Target, a cupin from Rhodobacterales (possibly one domain of the full protein): MLPERIISHLNLVPHIEGGYFREVWTAPAERGERPIGSLIYYMLTHGDVSHWHKHDASETWLFHAGAPMALSVADSEHGPVDRTTLGTGFHLGHKPSLTVPQGSWQSARTTGDWSLVSCLVAPAFRYEGFTVAPKDFPIPS
Binder, an 86-residue minibinder, the first template: RLTPEEAFELLKEAVSEVGDVNISDRQLRLINFALFQDGTPGIKIPFKKDGEIKWLAIRVEEDEDGEYEVFVEVADNEEEARKYIQ

Folding the sequences together gives this model.
């Protein structure tokens, strides 16, 4: 399936940190309370990079379709970088999901033409807890 | 009452005054959205200068006349940057 059709079918829009996304769900919450979770669809196409970023919350990546997704995680700006392949090739060591802890850096790219995941952030995503590094910012392996 | 483009230009000017901070236009648009449209009080961004990791801290205040002022600081670590934007 062409990635443009997926973008159209799921009403994905460009994500500022890279790739395409759509907000699917945010838990109900009382005024002034942070919702307990939020969920997006997230798609990376060939050449897209989810650049190094982190949250003041956990983020769980749930693989759905397409090529395997390479997910990189580092506990700090100083590394080391741990790499996981998200996918359905379980005999190849692929994992169907991975939870990135609060405060850990993460980066992702597809290994093929496109990869589709969901990203669950708990407690819910907020910009004040979000940090993104410049695209030339290295984290040592 | 800044337009999105006026907010972007104000932010770009303020960041440029910090010197050799290598922040892309894409990232400036993320910061612009977070500060001016989402209402986030501040943003912190790591960058590398002379082999050291520094932190750019950016916050925006609206005065009583509805005019915006952008405050930018370079901090030696993330905790200092966090304190600056709070």
């Amino acid at each position: 399936m062409l990635p443009e059709r997926i973008i159209s079918h799921l009403n994905l829009v460009p994500h500022i940190e890279g790739g395409y996304f759509r907000e699917v769900w945010t838990a109900p919450a009382e005024r002034g309370e942070r919702p307990i979770g939020s969920l997006i669809y997230y798609m990376l196409t060939h050449g897209d990079v989810s650049h190094w970023h982190k949250h003041d919350a956990s983020e769980t990546w749930l693989f759905h379709a397409g090529a395997p997704m390479a997910l990189s995680v580092a506990d700090s700006e100083h590394g080391p970088v741990d790499r996981t392949t998200l996918g359905t090739g379980f005999h190849l060591g692929h994992k169907p999901s991975l939870t990135v802890p609060q405060g850990s850096w993460q980066s992702a790219r597809t290994t093929g033409d496109w990869s589709l995941v969901s990203c669950l952030v708990a407690p819910a995503f907020r910009y004040e807890g979000f940090t993104v590094a410049p695209k030339d910012f290295p984290i040592p392996s | 009452r800044l337009t999105p483009e006026e907010a972007f230009e104000l932010l770009k000017e303020a960041v440029s005054e910090v010197g050799d901070v290598n922040i892309s236009d894409r990232q400036l648009r993320l910061i612009n959205f977070a500060l001016f449209q989402d209402g986030t009080p501040g943003i912190k961004i790591p960058f590398k200068k002379d082999g050291e990791i520094k932190w750019l801290a950016i916050r925006v205040e609206e005065d009583e006349d509805g005019e915006y002022e952008v405050f930018v600081e370079v901090a030696d670590n993330e905790e200092e940057a966090r304190k600056y934007i709070q």

The site on the target mixes strand residues (K54, W105, F130, T131, V132) with loop residues (I16, E17, H51, E77, H78, Y127, E128, A133, P134, K135, F137, P138). It is largely greasy and aromatic, with a few charges at its edges. In the starting model, the binder's helix 2 lies over target I16, Y127, F130, V132 and P134, with L30 reaching four of them. Strands 1 and 2 cover target W105, T131, A133, F137 and P138, and E78 on helix 3 forms a salt bridge with target K54, although target E77 is also close.

All structures and rankings here are computed: they reflect how good an interface is predicted to look, and no experiment stands behind them.

## Step 1: positions 26, 30 and 48

R26->A/L30->E/K48->I ranks far lower than the template, which stays. In the template, R26 on helix 2 hydrogen-bonds to the backbone of target I16, L30 on the same helix sits among target I16, Y127, F130 and V132, and K48 on strand 1 lies against target P138. The variant has no reliable modelled placement, so its new contacts cannot be read. A likely factor is the charge that E30 brings to a greasy pocket, but three mutations changed together.

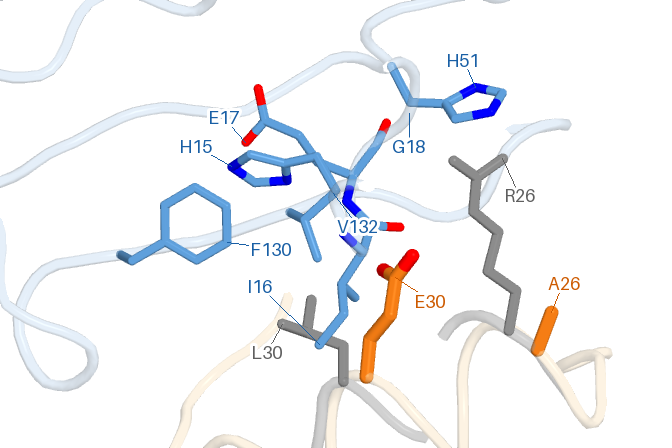
R26->A and L30->E, with the variant laid onto the earlier design's pose; old side chains are gray, new ones orange, and target residues, including I16, F130 and V132, blue. Throughout, dashed lines are the polar contacts of just the one model drawn; a bond that most other predictions lack is treated as absent in the text.

## Step 2: positions 26, 45 and 55

R26->E/I45->F/W55->F is strongly disfavored by the calculation, and the template is unchanged. R26 on helix 2 holds the backbone of target I16, I45 on strand 1 packs against target P134, and W55 on strand 2 covers target E77, W105 and T131. The model does not settle on a trustworthy pose for the variant. Reversing the charge at 26 may contribute, since glutamate cannot replace arginine as a hydrogen-bond donor; the shares of the two phenylalanines remain unknown.

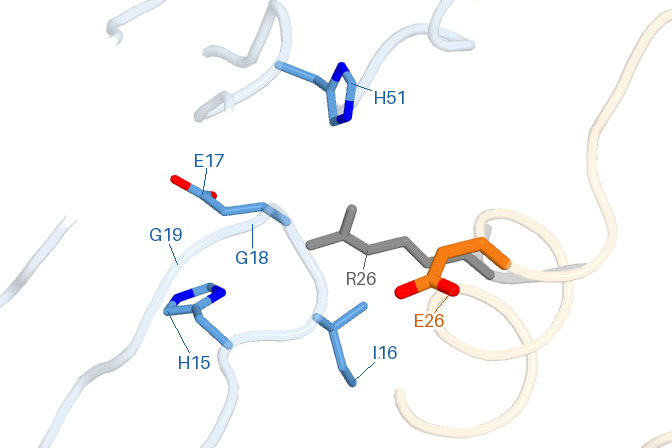
R26->E, with the variant laid onto the earlier design's pose, near target I16, E17 and H51.

## Step 3: positions 30, 33 and 47

With L30->K/F33->L/F47->R, there is a large predicted loss. The template stays. L30 and F33 are both on helix 2, the first packed on target I16, Y127, F130 and V132, the second on target Y127; F47 on strand 1 only grazes target F137. No dependable contacts can be read for the replacements. The trio adds two positive charges and removes an aromatic ring beside a mostly greasy surface, which probably suits it poorly.

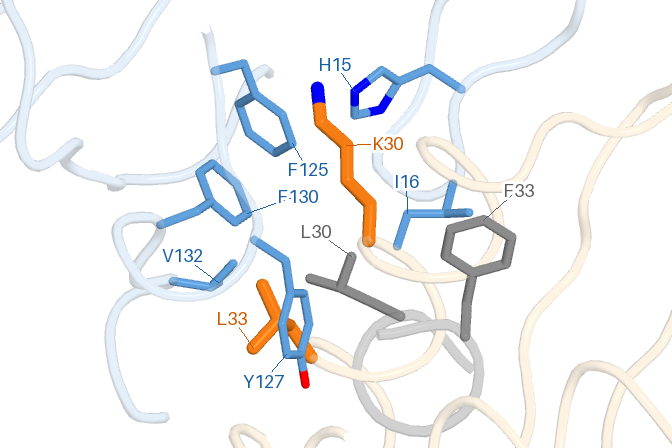
L30->K and F33->L, near target I16, Y127, F130 and V132.

## Step 4: positions 30, 34 and 45

L30->R/A34->Q/I45->P is predicted to weaken binding greatly, so the template carries on. Before the change, L30 fills the greasy pocket, A34, one helical turn further along helix 2, rests on target Y127, and I45 on strand 1 touches target P134. Afterwards the modelled interface is too uncertain to interpret. Arginine and glutamine are both larger and more polar than the residues they replace, a plausible reason for the drop, though proline at 45 cannot be excluded.

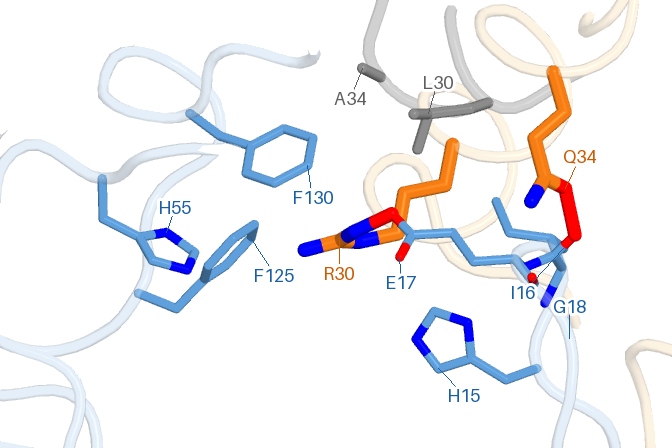
L30->R and A34->Q, near target I16, E17 and F130.

## Step 5: position 26

R26->Y ranks lower, though not by the widest of margins, and the template holds. This mutation stands alone, so the loss belongs to position 26. On helix 2, R26 packs on target I16 and hydrogen-bonds to its backbone. What tyrosine does instead is unclear, because its pose is not predicted with confidence. Tyrosine lacks arginine's positive charge and long, flexible reach, which may be why it is a poorer stand-in.

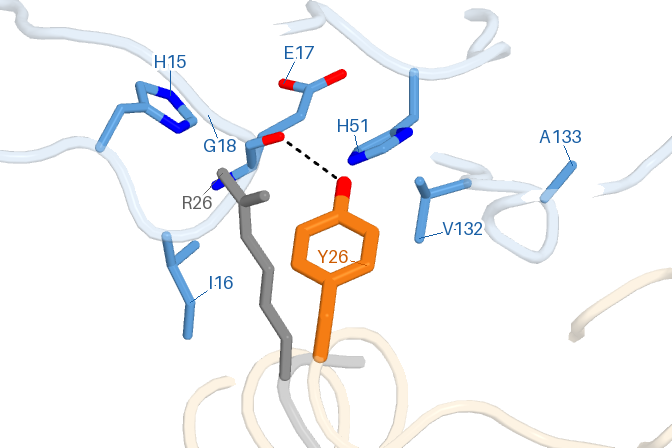
R26->Y, near target I16, E17, H51 and A133.

## Step 6: position 30

L30->E, alone, is predicted to impair binding severely. The template remains. Leucine at this helix 2 position packs on target I16, Y127, F130 and V132, four residues that offer mainly greasy surface. With glutamate there, the calculation finds no convincing arrangement. The simplest inference is that a negative charge is costly to bury in this pocket, and here no second mutation blurs the result.

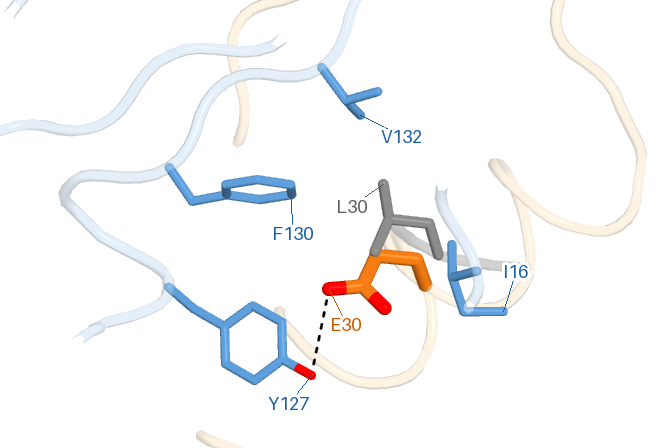
L30->E, near target I16, Y127, F130 and V132.

## Step 7: positions 38, 41 and 43

D38->L/P41->Y/I43->F ranks far lower, leaving the template in place. D38, at the end of helix 2, packs on target Y127; P41 in the following loop makes slight contact with target E128; I43 on strand 1 only brushes target Y127. The replacements are greasier or bulkier, yet their final positions are not reliably modelled. The contacts do not explain which mutation does the damage.

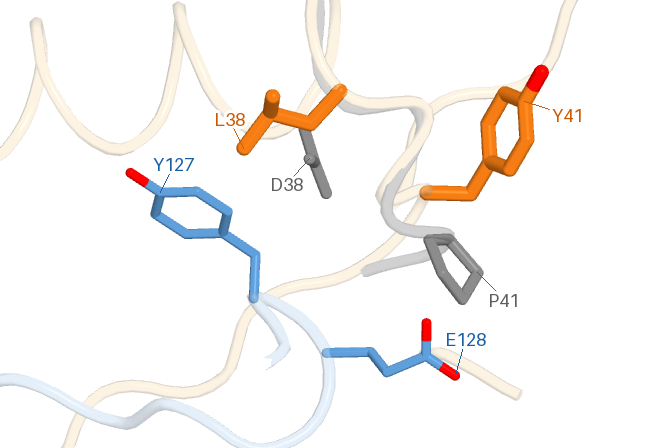
D38->L and P41->Y, with the variant laid onto the earlier design's pose, near target Y127 and E128.

## Step 8: positions 26, 30 and 48

A large predicted loss follows R26->S/L30->Q/K48->Y, and the template is kept. The starting contacts are R26 to the backbone of target I16, L30 in its greasy pocket, and K48 against target P138. None can be traced in the variant, whose placement is doubtful. Glutamine is uncharged, so charge is not the only possible problem at 30; its polarity may also be a poor match. The effects of serine and tyrosine cannot be separated.

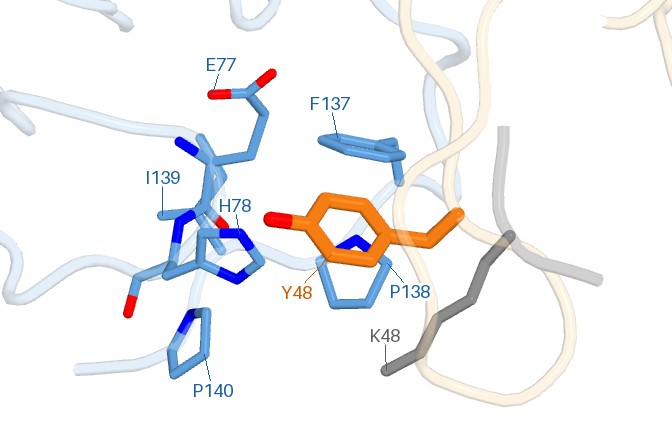
K48->Y, with the variant laid onto the earlier design's pose, near target E77, F137 and P138.

## Step 9: positions 33, 55 and 78

F33->R/W55->F/E78->L comes out about level with the template, which is not replaced. The binder, however, settles in a different pose. R33 has no lasting contact, whereas F33 packed on target Y127. F55 now meets target E4 and I7 instead of E77, W105 and T131. L78 gives up the salt bridge with target K54, packs on target P3, E4 and T45, and makes a hydrogen bond from its own backbone to target E4. Because the whole binder has moved, this step says little about these side chains at the original site.

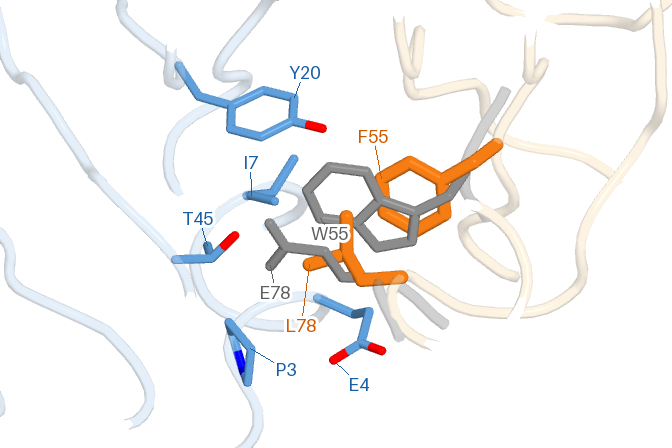
E78->L and W55->F, with the old binder laid onto the new pose, near target P3, E4, I7 and T45.

## Step 10: positions 34, 40 and 46

A34->N/T40->K/P46->F is heavily disfavored by the calculation; the template stands. A34 on helix 2 packs on target Y127, T40 in the next loop touches target Y127 and E128, and P46 on strand 1 sits against target W105, A133 and F137. The variant's contacts are too poorly defined to compare. Phenylalanine at 46 is greasy but much larger than proline, so crowding is one possibility among three mutations.

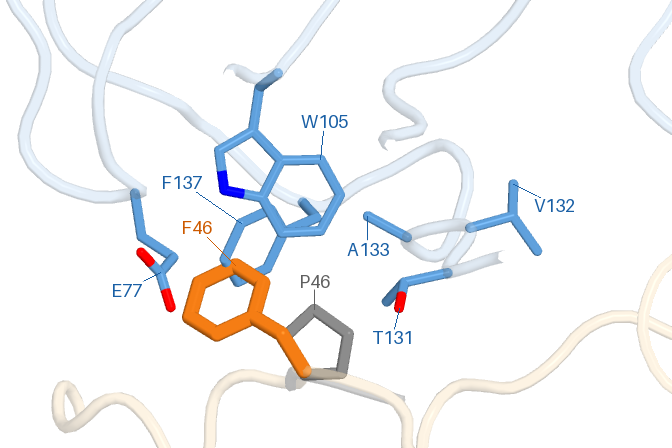
P46->F, with the variant laid onto the earlier design's pose, near target W105, A133 and F137.

## Step 11: positions 33, 44 and 78

F33->I/K44->E/E78->Q is predicted to weaken binding by a wide margin, and the template continues. F33 packs on target Y127, K44 on strand 1 lightly touches target T131, and E78 on helix 3 pairs with target K54. No firm interface emerges for the variant. Neutral glutamine cannot keep the salt bridge, a probable cost, but the lost aromatic ring and the reversed charge at 44 arrive with it.

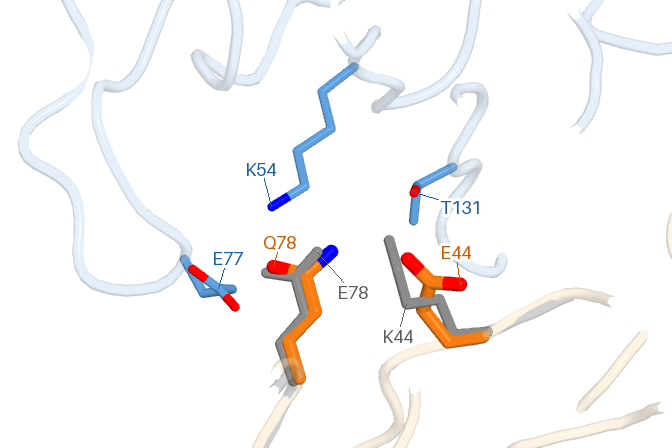
E78->Q and K44->E, with the variant laid onto the earlier design's pose, near target K54, E77 and T131.

## Step 12: position 27

Q27->L ranks far higher and becomes the template. Position 27, on helix 2, packs on target P134 both before and after. Other contacts are given up: N22's hydrogen bond to target D136 and L30's packing on target Y127. The large predicted gain therefore does not come from a longer contact list. A reasonable inference is that greasy leucine suits proline better than polar glutamine does.

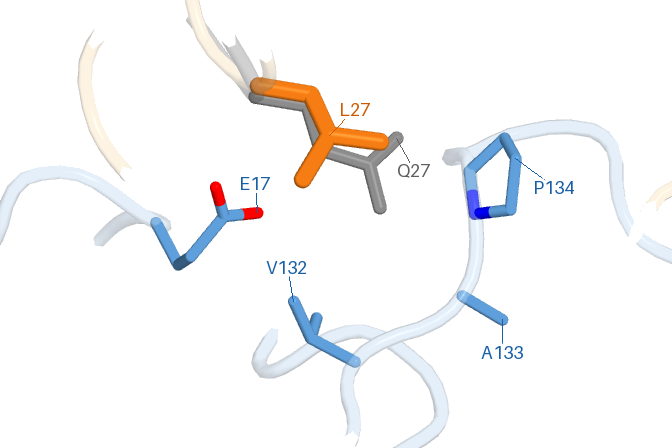
Q27->L, near target E17, V132, A133 and P134.

## Step 13: positions 38, 43 and 53

D38->E/I43->L/I53->M ranks far lower against the new template, which remains. D38 packs on target Y127, I43 skims target Y127 and F130, and I53 on strand 2 packs on target E77 and F137. These are mild swaps that keep the charge at 38 and the greasy character at 43 and 53, yet the modelled pose is no longer dependable. Sensitivity to side-chain size or shape is possible, but the contacts do not identify the position responsible.

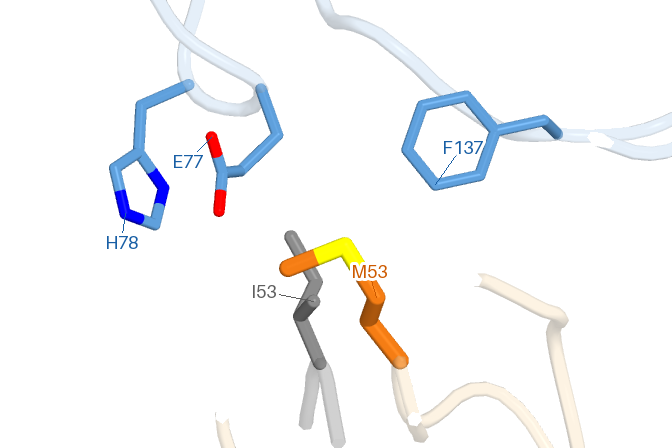
I53->M, near target E77, H78 and F137.

## Step 14: positions 24, 45 and 82

S24->D/I45->V/R82->K brings a predicted gain and becomes the template. S24, in the loop before helix 2, had no steady contact; D24 packs on target K135 and its side chain hydrogen-bonds to that residue's backbone. V45 trades packing on target P134 for a light touch on V132, while position 82 on helix 3 is idle throughout. Elsewhere, L27 gains target V132 and R26 loses its bond to I16. The new acid beside a lysine is the likeliest help, though it is not isolated.

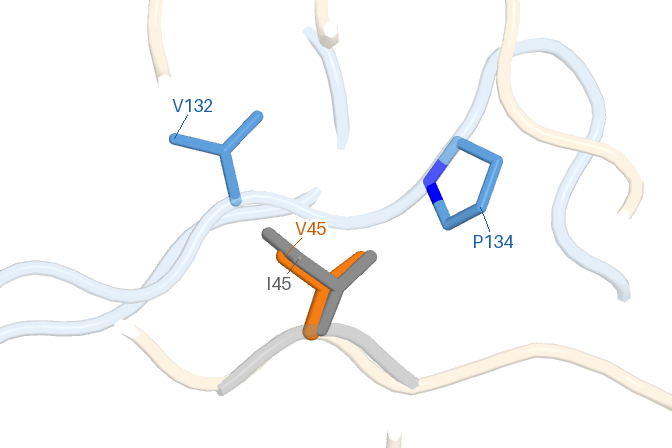
I45->V, near target V132 and P134.

## Step 15: position 34

A34->F, a lone mutation, causes a large predicted loss, so the template is retained. The new ring on helix 2 does find partners: it packs on target Y127 and F130, where alanine met only Y127. Q37 and P41 also gain contacts, with target Y127 and E128 respectively. In exchange, L30 loses target F130, D38 loses Y127 and T40 loses E128. The bulky ring seems to displace neighbors that were already well placed.

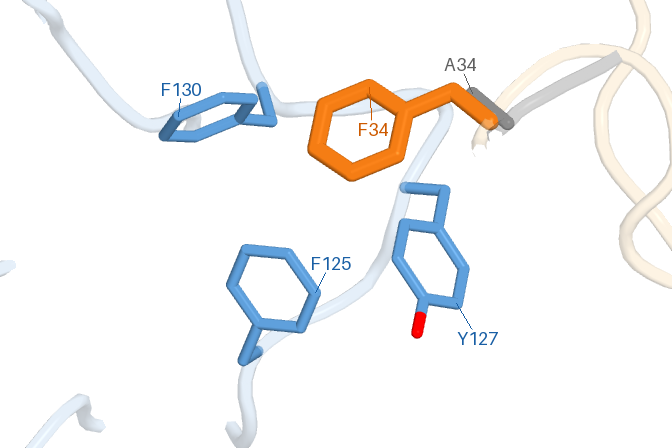
A34->F, near target F125, Y127 and F130.

## Step 16: positions 30, 43 and 68

L30->I/I43->Q/Y68->E is predicted to improve binding, and it becomes the template. I30 keeps target I16, E17 and V132 but lets go of F130. On strand 1, I43 had only brushed target Y127 and F130; the side chain of Q43 now hydrogen-bonds to the backbone of Y127. Position 68 on strand 3 touches nothing before or after. The new polar contact at 43 may account for the gain, but the three mutations are not separated.

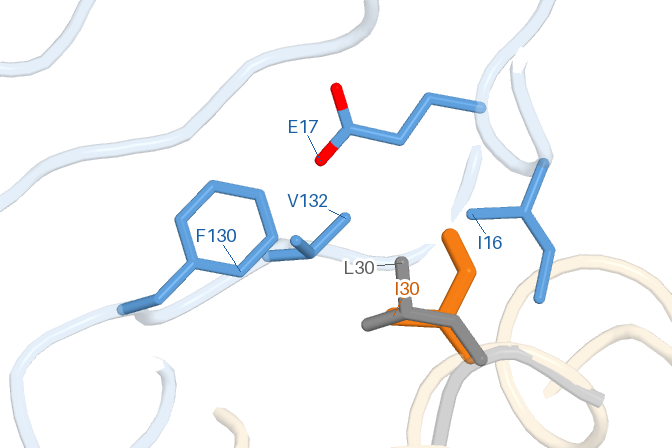
L30->I, near target I16, E17, F130 and V132.

## Step 17: positions 23, 24 and 46

I23->L/D24->N/P46->E falls far below the template, which is kept. I23 in the loop barely meets target P134, D24 holds the backbone of target K135, and P46 packs on target W105, A133 and F137. The variant's interface cannot be modelled with confidence. Glutamate at 46 would set a charge against a greasy, aromatic patch, a likely penalty, while the loss of charge at 24 may add to it.

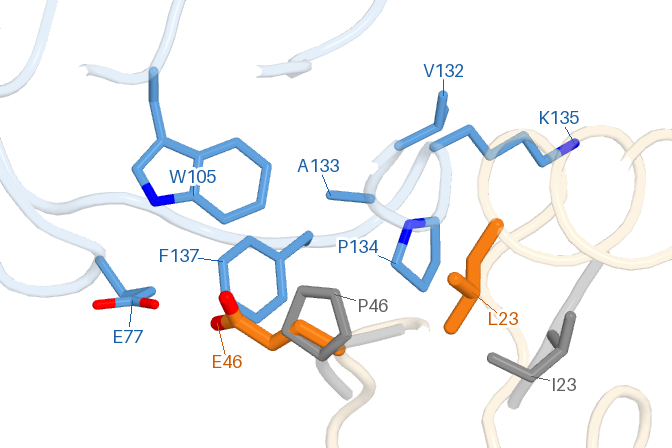
P46->E and I23->L, with the variant laid onto the earlier design's pose, near target W105, A133, P134 and F137.

## The overall best

The template from step 16 is the overall best, ranking far above the starting design, with a confidently predicted interface. It carries D24, L27, I30, Q43, V45, E68 and K82: RLTPEEAFELLKEAVSEVGDVNIDDRLLRIINFALFQDGTPGQKVPFKKDGEIKWLAIRVEEDEDGEEEVFVEVADNEEEAKKYIQ

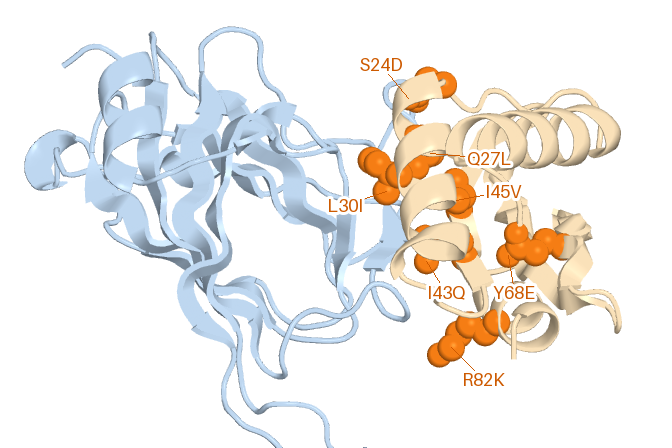
The whole final complex, with the target in pale blue, the binder in pale orange, and the side chains that differ from the start as orange spheres.

## What this target wants from a binder

The predictions favor a greasy helix 2 face. Position 30 needs a medium-sized aliphatic side chain: leucine and isoleucine both work in favored templates, glutamate fails alone, and lysine, arginine and glutamine appear only in losing combinations. Leucine at 27, beside target P134, has the clearest support of any gain. Position 34 should stay small, since phenylalanine alone is costly there. F33 and D38 are worth keeping against target Y127, though no mutation at either was tested alone.

Arginine suits position 26: tyrosine alone ranks lower, and the final model has R26 packing on target H51 and bonding to the backbone of A133. At the rim, polar groups appear useful where they have a partner: D24 with target K135, Q43 with the backbone of Y127, and E78 with K54. The support for D24 and Q43 comes from grouped mutations.

On the strands, P46, I53 and W55 cover target W105, F137 and their neighbors, and V45 is compatible with the best design. Replacements at 46, 53 and 55 never produced a gain, but always came in company, so caution is wiser than a firm rule. Above all, the predictions advise against placing charge in the pocket around position 30 or bulk at position 34.